# A nanobody against a DUF302 domain-containing protein

The target is a DUF302 domain-containing protein from Mycobacteriaceae.

Target sequence: MTEAVTTTTSHVATRLDIATSVPFETFCDALESAAPRFQRGPIDDIAARGGSWDEVLAAVARNAPHGLMIFSSLEAAPLMATAGIATRATGYLIGNHTIAERMFRHDPLALLYAPLRMLVHADDDGNAVLSLDQPSTLFGSLEDPRITAVGRELDGKVRGLLHAMGIEAHFPTDGD

Starting nanobody, numbered sequentially along the chain: EVQLVESGGGLVQAGGSLRLSCVASGIIVSKSLIAWYRQPPGNERDWVATIIYDWTNYADSVKGRFTVSRDNAKNTLYLQMNSLEPEDTATYYCWDLKYNIWGQGTLVTVSS

This is the structural model for those sequences.
Amino acid sequence: MTEAVTTTTSHVATRLDIATSVPFETFCDALESAAPRFQRGPIDDIAARGGSWDEVLAAVARNAPHGLMIFSSLEAAPLMATAGIATRATGYLIGNHTIAERMFRHDPLALLYAPLRMLVHADDDGNAVLSLDQPSTLFGSLEDPRITAVGRELDGKVRGLLHAMGIEAHFPTDGD
Amino acid sequence: EVQLVESGGGLVQAGGSLRLSCVASGIIVSKSLIAWYRQPPGNERDWVATIIYDWTNYADSVKGRFTVSRDNAKNTLYLQMNSLEPEDTATYYCWDLKYNIWGQGTLVTVSS
Repeated sequence: MTEAVTTTTSHVATRLDIATSVPFETFCDALESAAPRFQRGPIDDIAARGGSWDEVLAAVARNAPHGLMIFSSLEAAPLMATAGIATRATGYLIGNHTIAERMFRHDPLALLYAPLRMLVHADDDGNAVLSLDQPSTLFGSLEDPRITAVGRELDGKVRGLLHAMGIEAHFPTDGD
Repeated sequence: EVQLVESGGGLVQAGGSLRLSCVASGIIVSKSLIAWYRQPPGNERDWVATIIYDWTNYADSVKGRFTVSRDNAKNTLYLQMNSLEPEDTATYYCWDLKYNIWGQGTLVTVSS
């Protein structure tokens, strides 16, 4: 039997719960339009032939006009309906390899918090509530100013996407 | 190729009305998130209104005065602007969320 060594780190994360007043399905469609699904094929082709990072940047730019892509989504309702649960919710993993690179080069633990995990669920009125842990607080837990700076950029990207959808959302600052 | 072309701008007196058009090609307006923005002279672009299918939202400064609508047969989005004020003077743009594409803009000048 091999003994594992466990080191623990505790940190505070700020969870944002944003009541959008947009109907659930409308908000999910808008989000999925703004953040298209990740197209793995072009990236794999570049890697297989030993291509450059500039080629990766160009492929990502074509895939993600707003700089964010959906890597995975899980709709809760189809499975939960078999248990008699009508709650509508969709979980998303949303990110961008070229943004993640700027953190991963300093600390591989950045991939614990990238891509961003977002949840959209319908409230009692059928309107979308967007929930996520604030990126700057998650990436700030790694105690590298270069990584924290990217976390703050991601706060801005999420807020900017919501603003483009006509939604004003407050993101707390860390006392800058 | 996705293109958005605004039209209908011009000079109007305060209290007047104007309707702007945004003609789209390469996308289907009824299946898109499209927004109106405006850029006052010497300033940054400000959000004005958004339409997603049947859902609409407006900036506080234009609520009750501006209305977004569309004509699906013409693939065209409209901005009806009523009770215009000199502060509404700006170049008005339509914008498509999915492709992050802007129109060329149409100038609205509201004289006092």

All structures and binding outcomes here are computed predictions, and none comes from an experiment.

## CDR2 and CDR3 against the target helices

The first variant combines I52F in CDR2 with Y99F in CDR3, which probably improves binding greatly. The starting design has no reliable placement on the target. Now the binder's F52 lies against target T26, D29 and A30, while F99 makes no lasting contact. A nonpolar ring plausibly suits the methyl groups of this helix face, although the two edits are not tested separately. Both carry forward, and this variant becomes the reference, the design to beat.

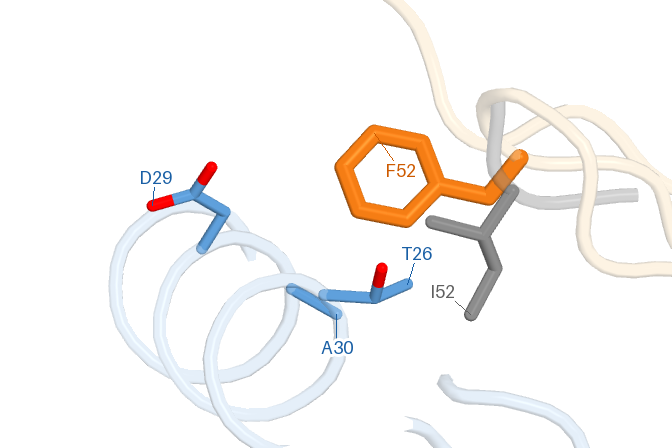
I52F beside target T26, D29 and A30, with the old side chain gray, the new one orange and target residues blue. Here and below, any dashes link polar atoms that lie close in one sampled model; only those that persist from model to model count as bonds in the text.

Relative to the reference, I34M in CDR1 with L97V in CDR3 makes the predicted interaction stronger. Binder position 34 has no steady target contact before or after. V97, like the leucine it replaces, touches target A34, H66 and A164 and makes a backbone hydrogen bond to H66. The smaller side chain may let the surfaces settle differently: binder L33, T50 and K98 gain contacts with target A30, G166 and S33 respectively, while binder Y53 leaves T26 and D29. Both edits enter the reference.

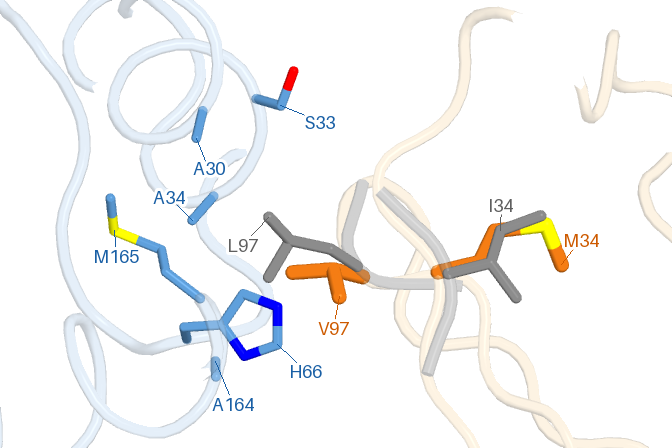
L97V and I34M, with target A30, S33, A34, H66, A164 and M165.

Owing to F52R and W95I, the modelled complex weakens sharply, and no dependable pose remains. In the reference, binder F52 covers the helix around target A30, and W95 in CDR3 rests on target H66 and A164. Arginine brings charge to a largely nonpolar contact, and isoleucine lacks the broad face of tryptophan. Either could be responsible, and neither is kept.

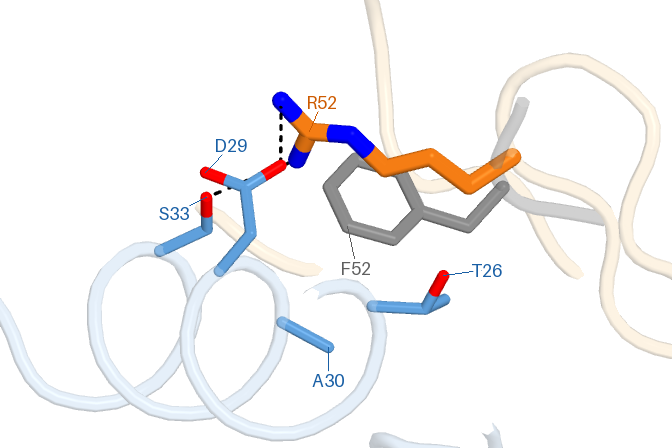
F52R near target T26, D29, A30 and S33.

Consider F52Y with N57I, both in CDR2. The predicted affinity falls far below that of the reference, and the binder cannot be placed with confidence. Tyrosine adds a hydroxyl to the ring that lay on the target helix. Isoleucine removes the amide of binder N57, which was hydrogen-bonded to the backbone of target G166. Losing that bond is a plausible cost, but the hydroxyl may contribute too. The reference stands.

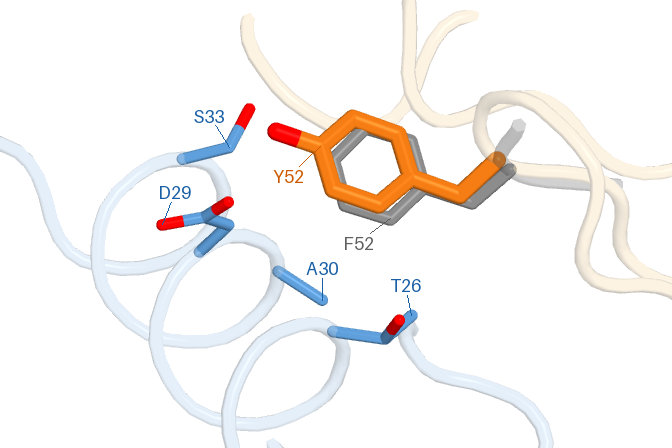
F52Y near target T26, D29, A30 and S33.

## The surface around target A30 and G166

T50H in CDR2 with V97L probably impairs binding. Binder T50 sat against target G166, whereas the larger histidine only grazes M165 and G166. L97 keeps the valine's contacts and adds target M165. Binder Y53 regains its hydrogen bond to target D29 and W55 reaches T26, but L33 loses target A30, and W47 and W55 lose G166. The extra bulk seems to shift the fit, so new contacts need not mean a better complex. Both edits are dropped.

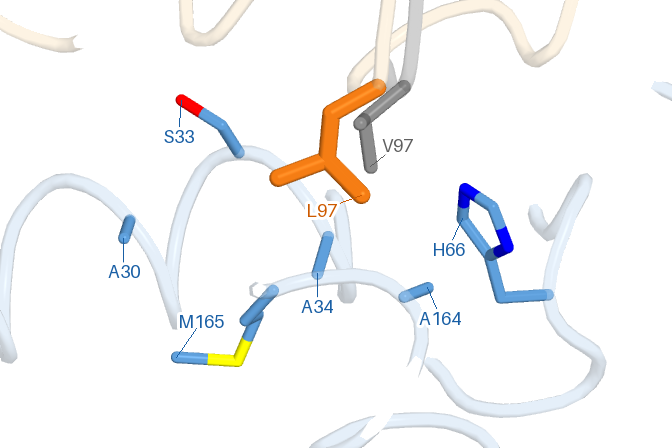
V97L with target A30, S33, A34, H66, A164 and M165.

Relative to the reference, L33V in CDR1 with F52I makes the predicted interaction much weaker. Binder L33 spanned target A30 and M165, but the shorter valine reaches only A30. I52 retains target T26 and A30 and loses D29. Contacts gained elsewhere, including a hydrogen bond from binder W55 to the backbone of target S21, apparently do not make up for the reduced coverage. The reference is unchanged.

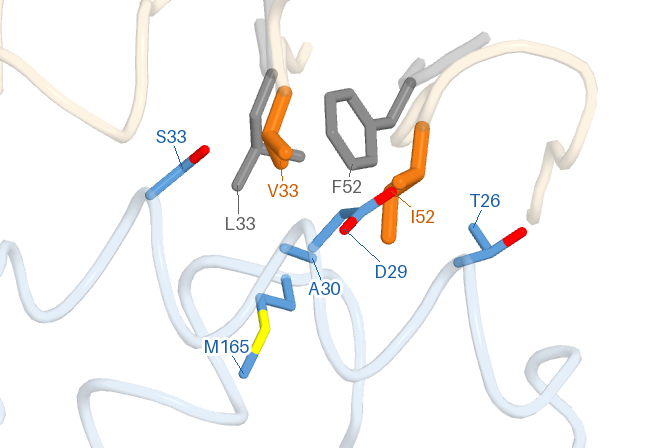
F52I and L33V, with target T26, D29, A30, S33 and M165.

Owing to I28T in CDR1 and F52L, the modelled complex strengthens. Binder position 28 has no consistent target contact in either form. L52 covers target T26, D29 and A30, just as phenylalanine did. Around it, binder L33 gains target S33, and Y53 packs against and hydrogen-bonds to target D29, while W55 loses G166. Leucine branches farther from the backbone than isoleucine and is smaller than phenylalanine, so it may cover the helix while leaving its neighbours room. A contribution from T28 remains possible. This variant becomes the reference.

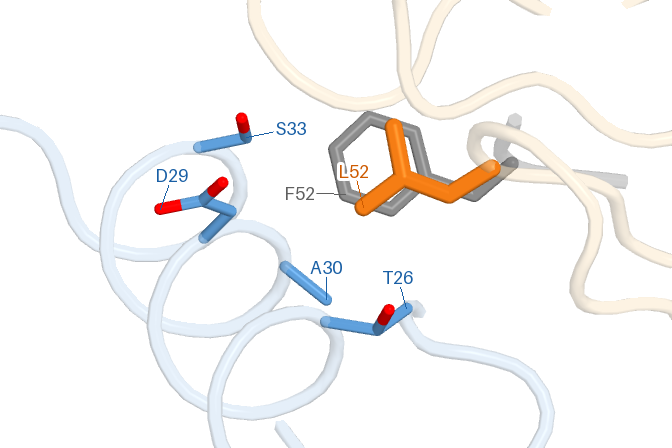
F52L with target T26, D29, A30 and S33.

## The contacts at target D29 and H66

Consider T50H with Y53S. The computed affinity is much lower than that of the reference. Binder H50 touches target M165 and G166 and hydrogen-bonds to the backbone of A164, but framework residue W47 loses G166. S53 holds none of the tyrosine's contacts with target T26 and D29. Serine still has a hydroxyl, but presumably cannot carry it far enough. Neither edit is retained.

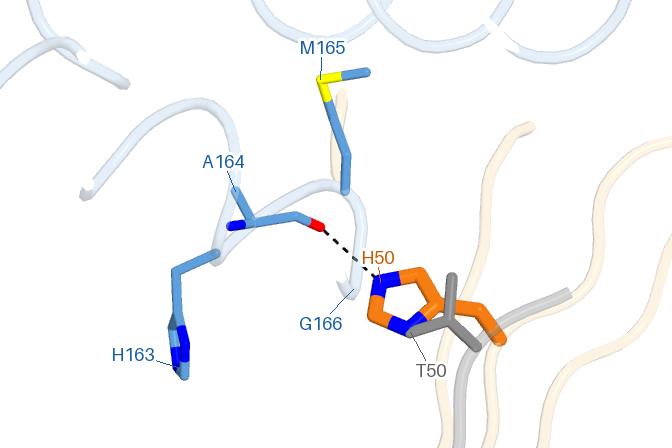
T50H with target H163, A164, M165 and G166.

Y53N with V97N probably impairs binding severely, and the model finds no convincing pose. The shorter residue at binder position 53 gives up the ring that lay on target T26 and D29. At 97, a polar amide replaces the valine nestled among target A34, H66 and A164. Burying an amide without hydrogen-bond partners is generally costly, which may explain part of the loss. The variant is set aside.

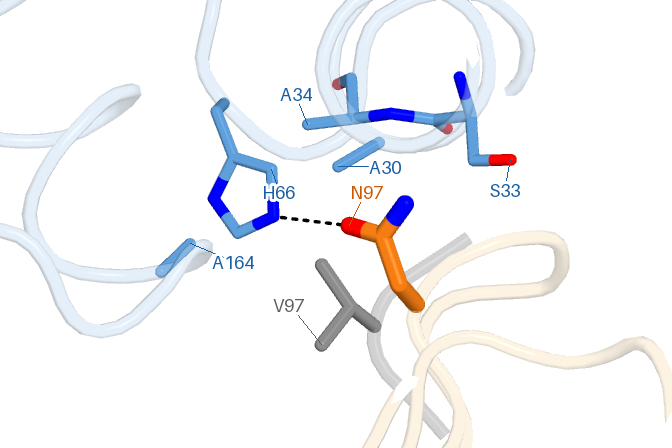
V97N near target A30, S33, A34, H66 and A164.

Relative to the reference, Y53H with V97Y makes the predicted interaction far weaker, with no trustworthy pose. Histidine keeps a ring at binder position 53 but has less reach toward target D29. Tyrosine at 97 may be too large for the space valine occupied between target A34 and A164. Their effects cannot be separated, and the reference stays.

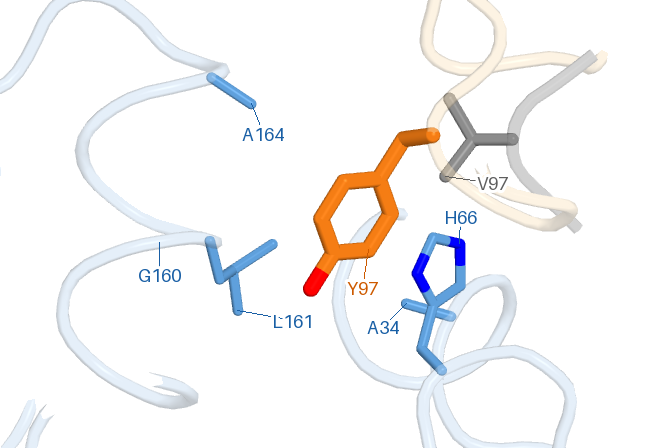
V97Y near target A34, H66, G160, L161 and A164.

## CDR1 and the CDR3 contact patch

Owing to S32R in CDR1 and V97L, the modelled complex weakens greatly and loses its defined pose. Binder S32 had no steady target contact, so the old contacts say little about the arginine. Leucine at 97 has been accommodated against target A34, H66 and A164 in earlier variants, so its size alone is an unlikely explanation. Both edits are discarded.

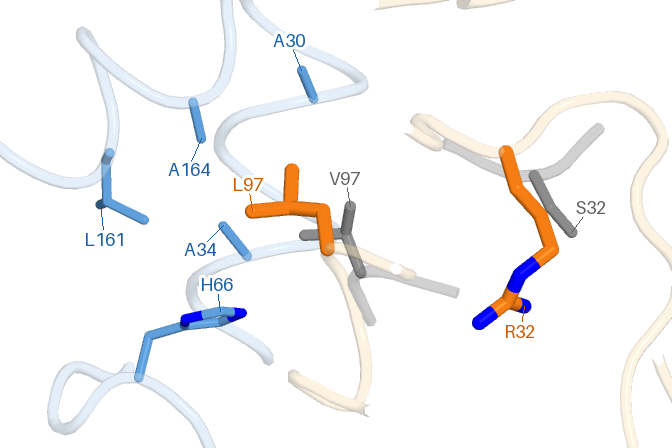
V97L and S32R, with target A30, A34, H66, L161 and A164.

Consider L33R with L52I. The expected affinity drops far below that of the reference, and the binder's placement becomes uncertain. The two binder leucines shared target A30, with L33 also touching S33 and M165, and L52 touching T26 and D29. Arginine puts a charge into this snug patch, and isoleucine moves a branch closer to the backbone. Either may spoil the fit, and both leucines stay.

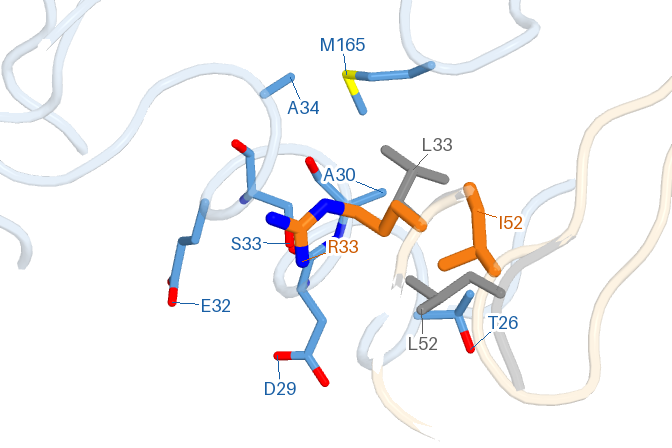
L33R and L52I, with the variant laid onto the earlier design's pose, near target T26, D29, A30, S33 and M165.

W95F with V97I probably impairs binding substantially. Binder I97 preserves all the valine's contacts, including the backbone hydrogen bond. F95, however, only brushes target H66 and no longer reaches A164. Binder L33 also loses target M165, and T50 loses G166. The contacts suggest that the smaller ring is a problem, though the added bulk at 97 could also displace neighbours. Neither edit carries forward.

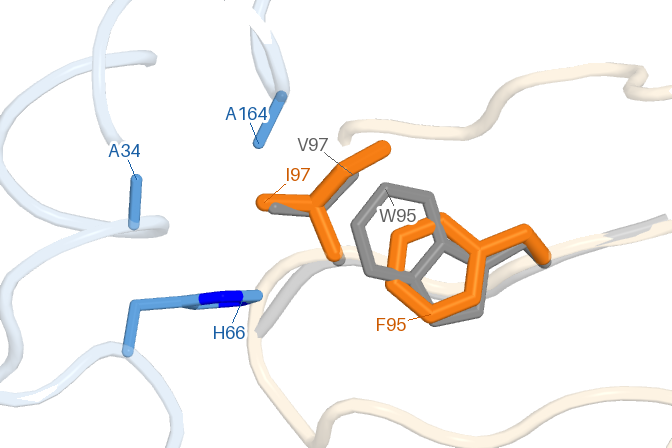
V97I and W95F, with target A34, H66 and A164.

## CDR2 and the edges of the interface

Relative to the reference, T50N with Y53H makes the predicted interaction much weaker. Binder N50 trades packing on target G166 for a hydrogen bond to the backbone of M165. H53 still hydrogen-bonds to target D29 but no longer packs against it or T26, and binder L33 loses target S33. Hydrogen bonds alone seem a poor substitute for close packing here, and the reference holds.

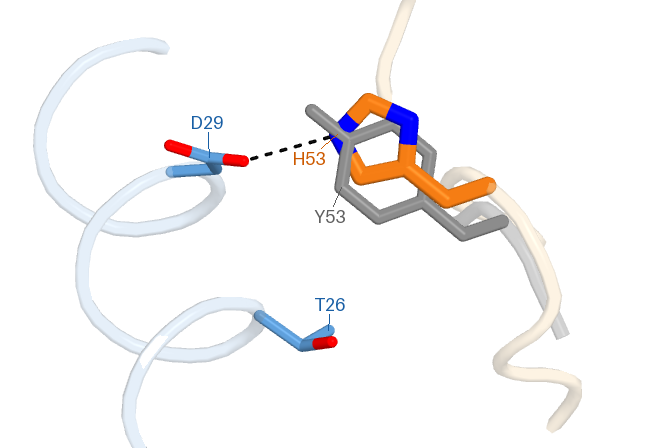
Y53H with target T26 and D29.

Owing to T50H and Y53T, the modelled complex weakens markedly. Binder H50 again touches target M165 and G166 and bonds to the backbone of A164, while T53 has no stable contact. Binder W47 and N57 both lose target G166, and L52 loses T26. W47 loses this contact in all three H50 variants, which suggests that histidine crowds it away. The edits are not adopted.

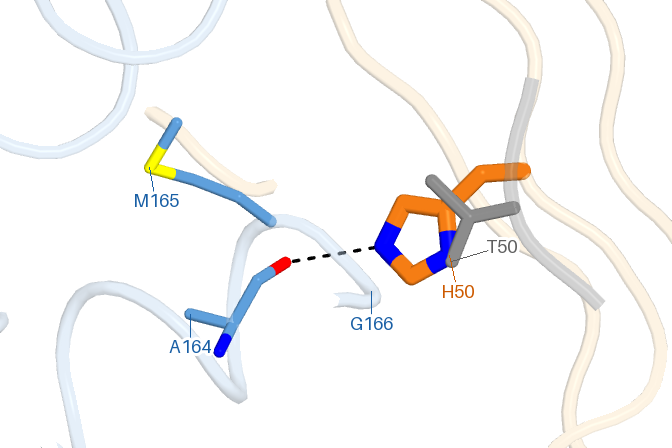
T50H with target A164, M165 and G166.

Consider Y53T with N100G in CDR3. The predicted affinity is far lower than that of the reference. Threonine again gives up the contacts with target T26 and D29. Binder N100 lay against target P65 and H66, whereas glycine, with no side chain, just skims P65. Binder T50 also loses target G166. Trimming two separate contact patches plausibly loosens the whole interface, and the reference is retained.

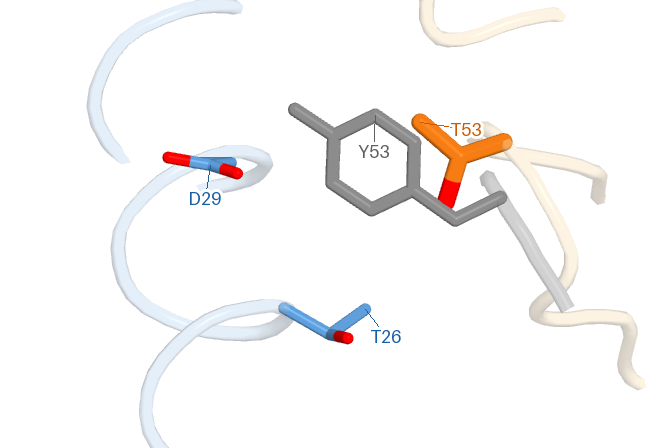
Y53T with target T26 and D29.

L52A with N100R probably impairs binding greatly, leaving no credible pose. Alanine is likely too short to cover target T26, D29 and A30 as binder L52 did. Arginine puts a long, charged chain where N100 met target P65 and H66. The loss cannot be assigned to either edit, and both are dropped.

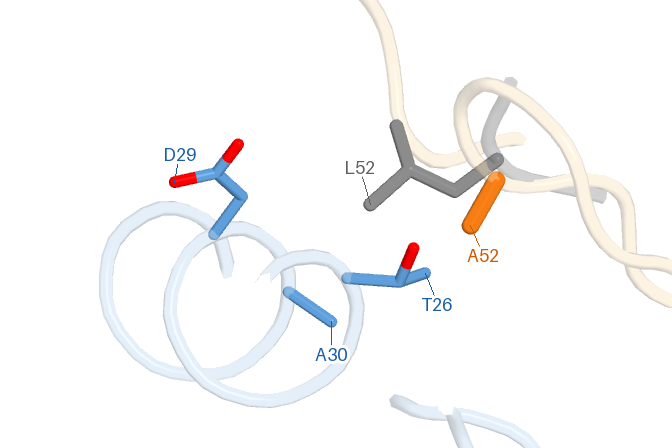
L52A, with the variant laid onto the earlier design's pose, near target T26, D29 and A30.

Relative to the reference, L33Y with W55A makes the predicted interaction far weaker, and no reliable pose emerges. Tyrosine may overfill the space that binder L33 occupied among target A30, S33 and M165. Alanine removes the large CDR2 ring that covered target V22, P23 and T26. Crowding and lost coverage could both contribute, and neither edit is kept.

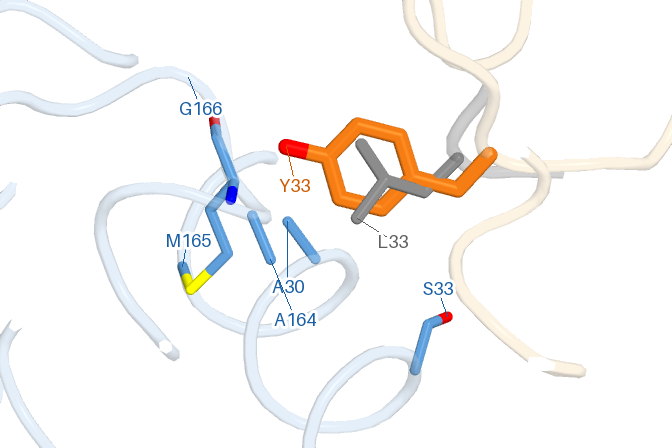
L33Y near target A30, S33, A164, M165 and G166.

## What the target asks of a binder

The best design overall is the reference established by I28T and F52L. It differs from the start by I28T, I34M, I52L, L97V and Y99F, has a confidently modelled interface, and is predicted to bind far better.

Final sequence: EVQLVESGGGLVQAGGSLRLSCVASGITVSKSLMAWYRQPPGNERDWVATILYDWTNYADSVKGRFTVSRDNAKNTLYLQMNSLEPEDTATYYCWDVKFNIWGQGTLVTVSS

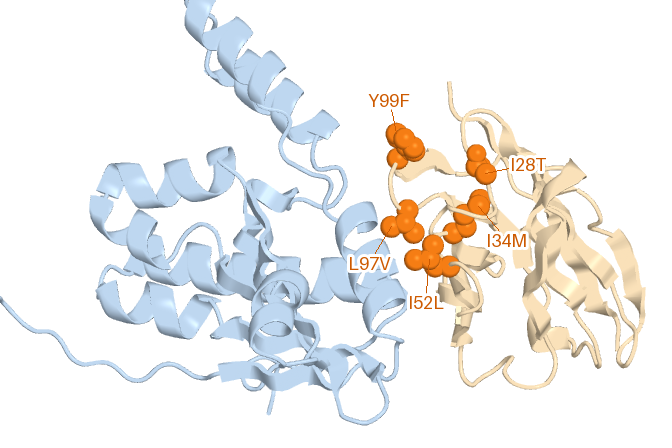
The whole final complex, with the target pale blue, the binder pale orange and side chains that differ from the start as orange spheres.

The predictions favor medium-sized nonpolar side chains against the target's helices: leucine at binder position 33 between target A30 and M165, leucine at 52 over T26, D29 and A30, and valine at 97 among A34, H66 and A164. Phenylalanine also serves at 52. Binder residue 97 adds a backbone hydrogen bond to target H66, and binder K98 rests on target S33.

Large aromatics are favored around these contacts. Binder Y53 both packs against and hydrogen-bonds to target D29, W55 covers V22, P23 and T26, and W95 lies on H66 and A164. At target G166, the preferred arrangement is a compact binder T50 beside W47, with N57 bonding to the target backbone. Binder N100 covers target P65 and H66.

The predictions disfavor variants that put charge at binder positions 33 or 52, shrink the aromatics, enlarge 50, or make 97 polar or bulky. Because every edit comes paired with another, these preferences are inferences from combinations. Across them, the modelled complexes favor close, complementary packing over extra hydrogen bonds gained at its expense.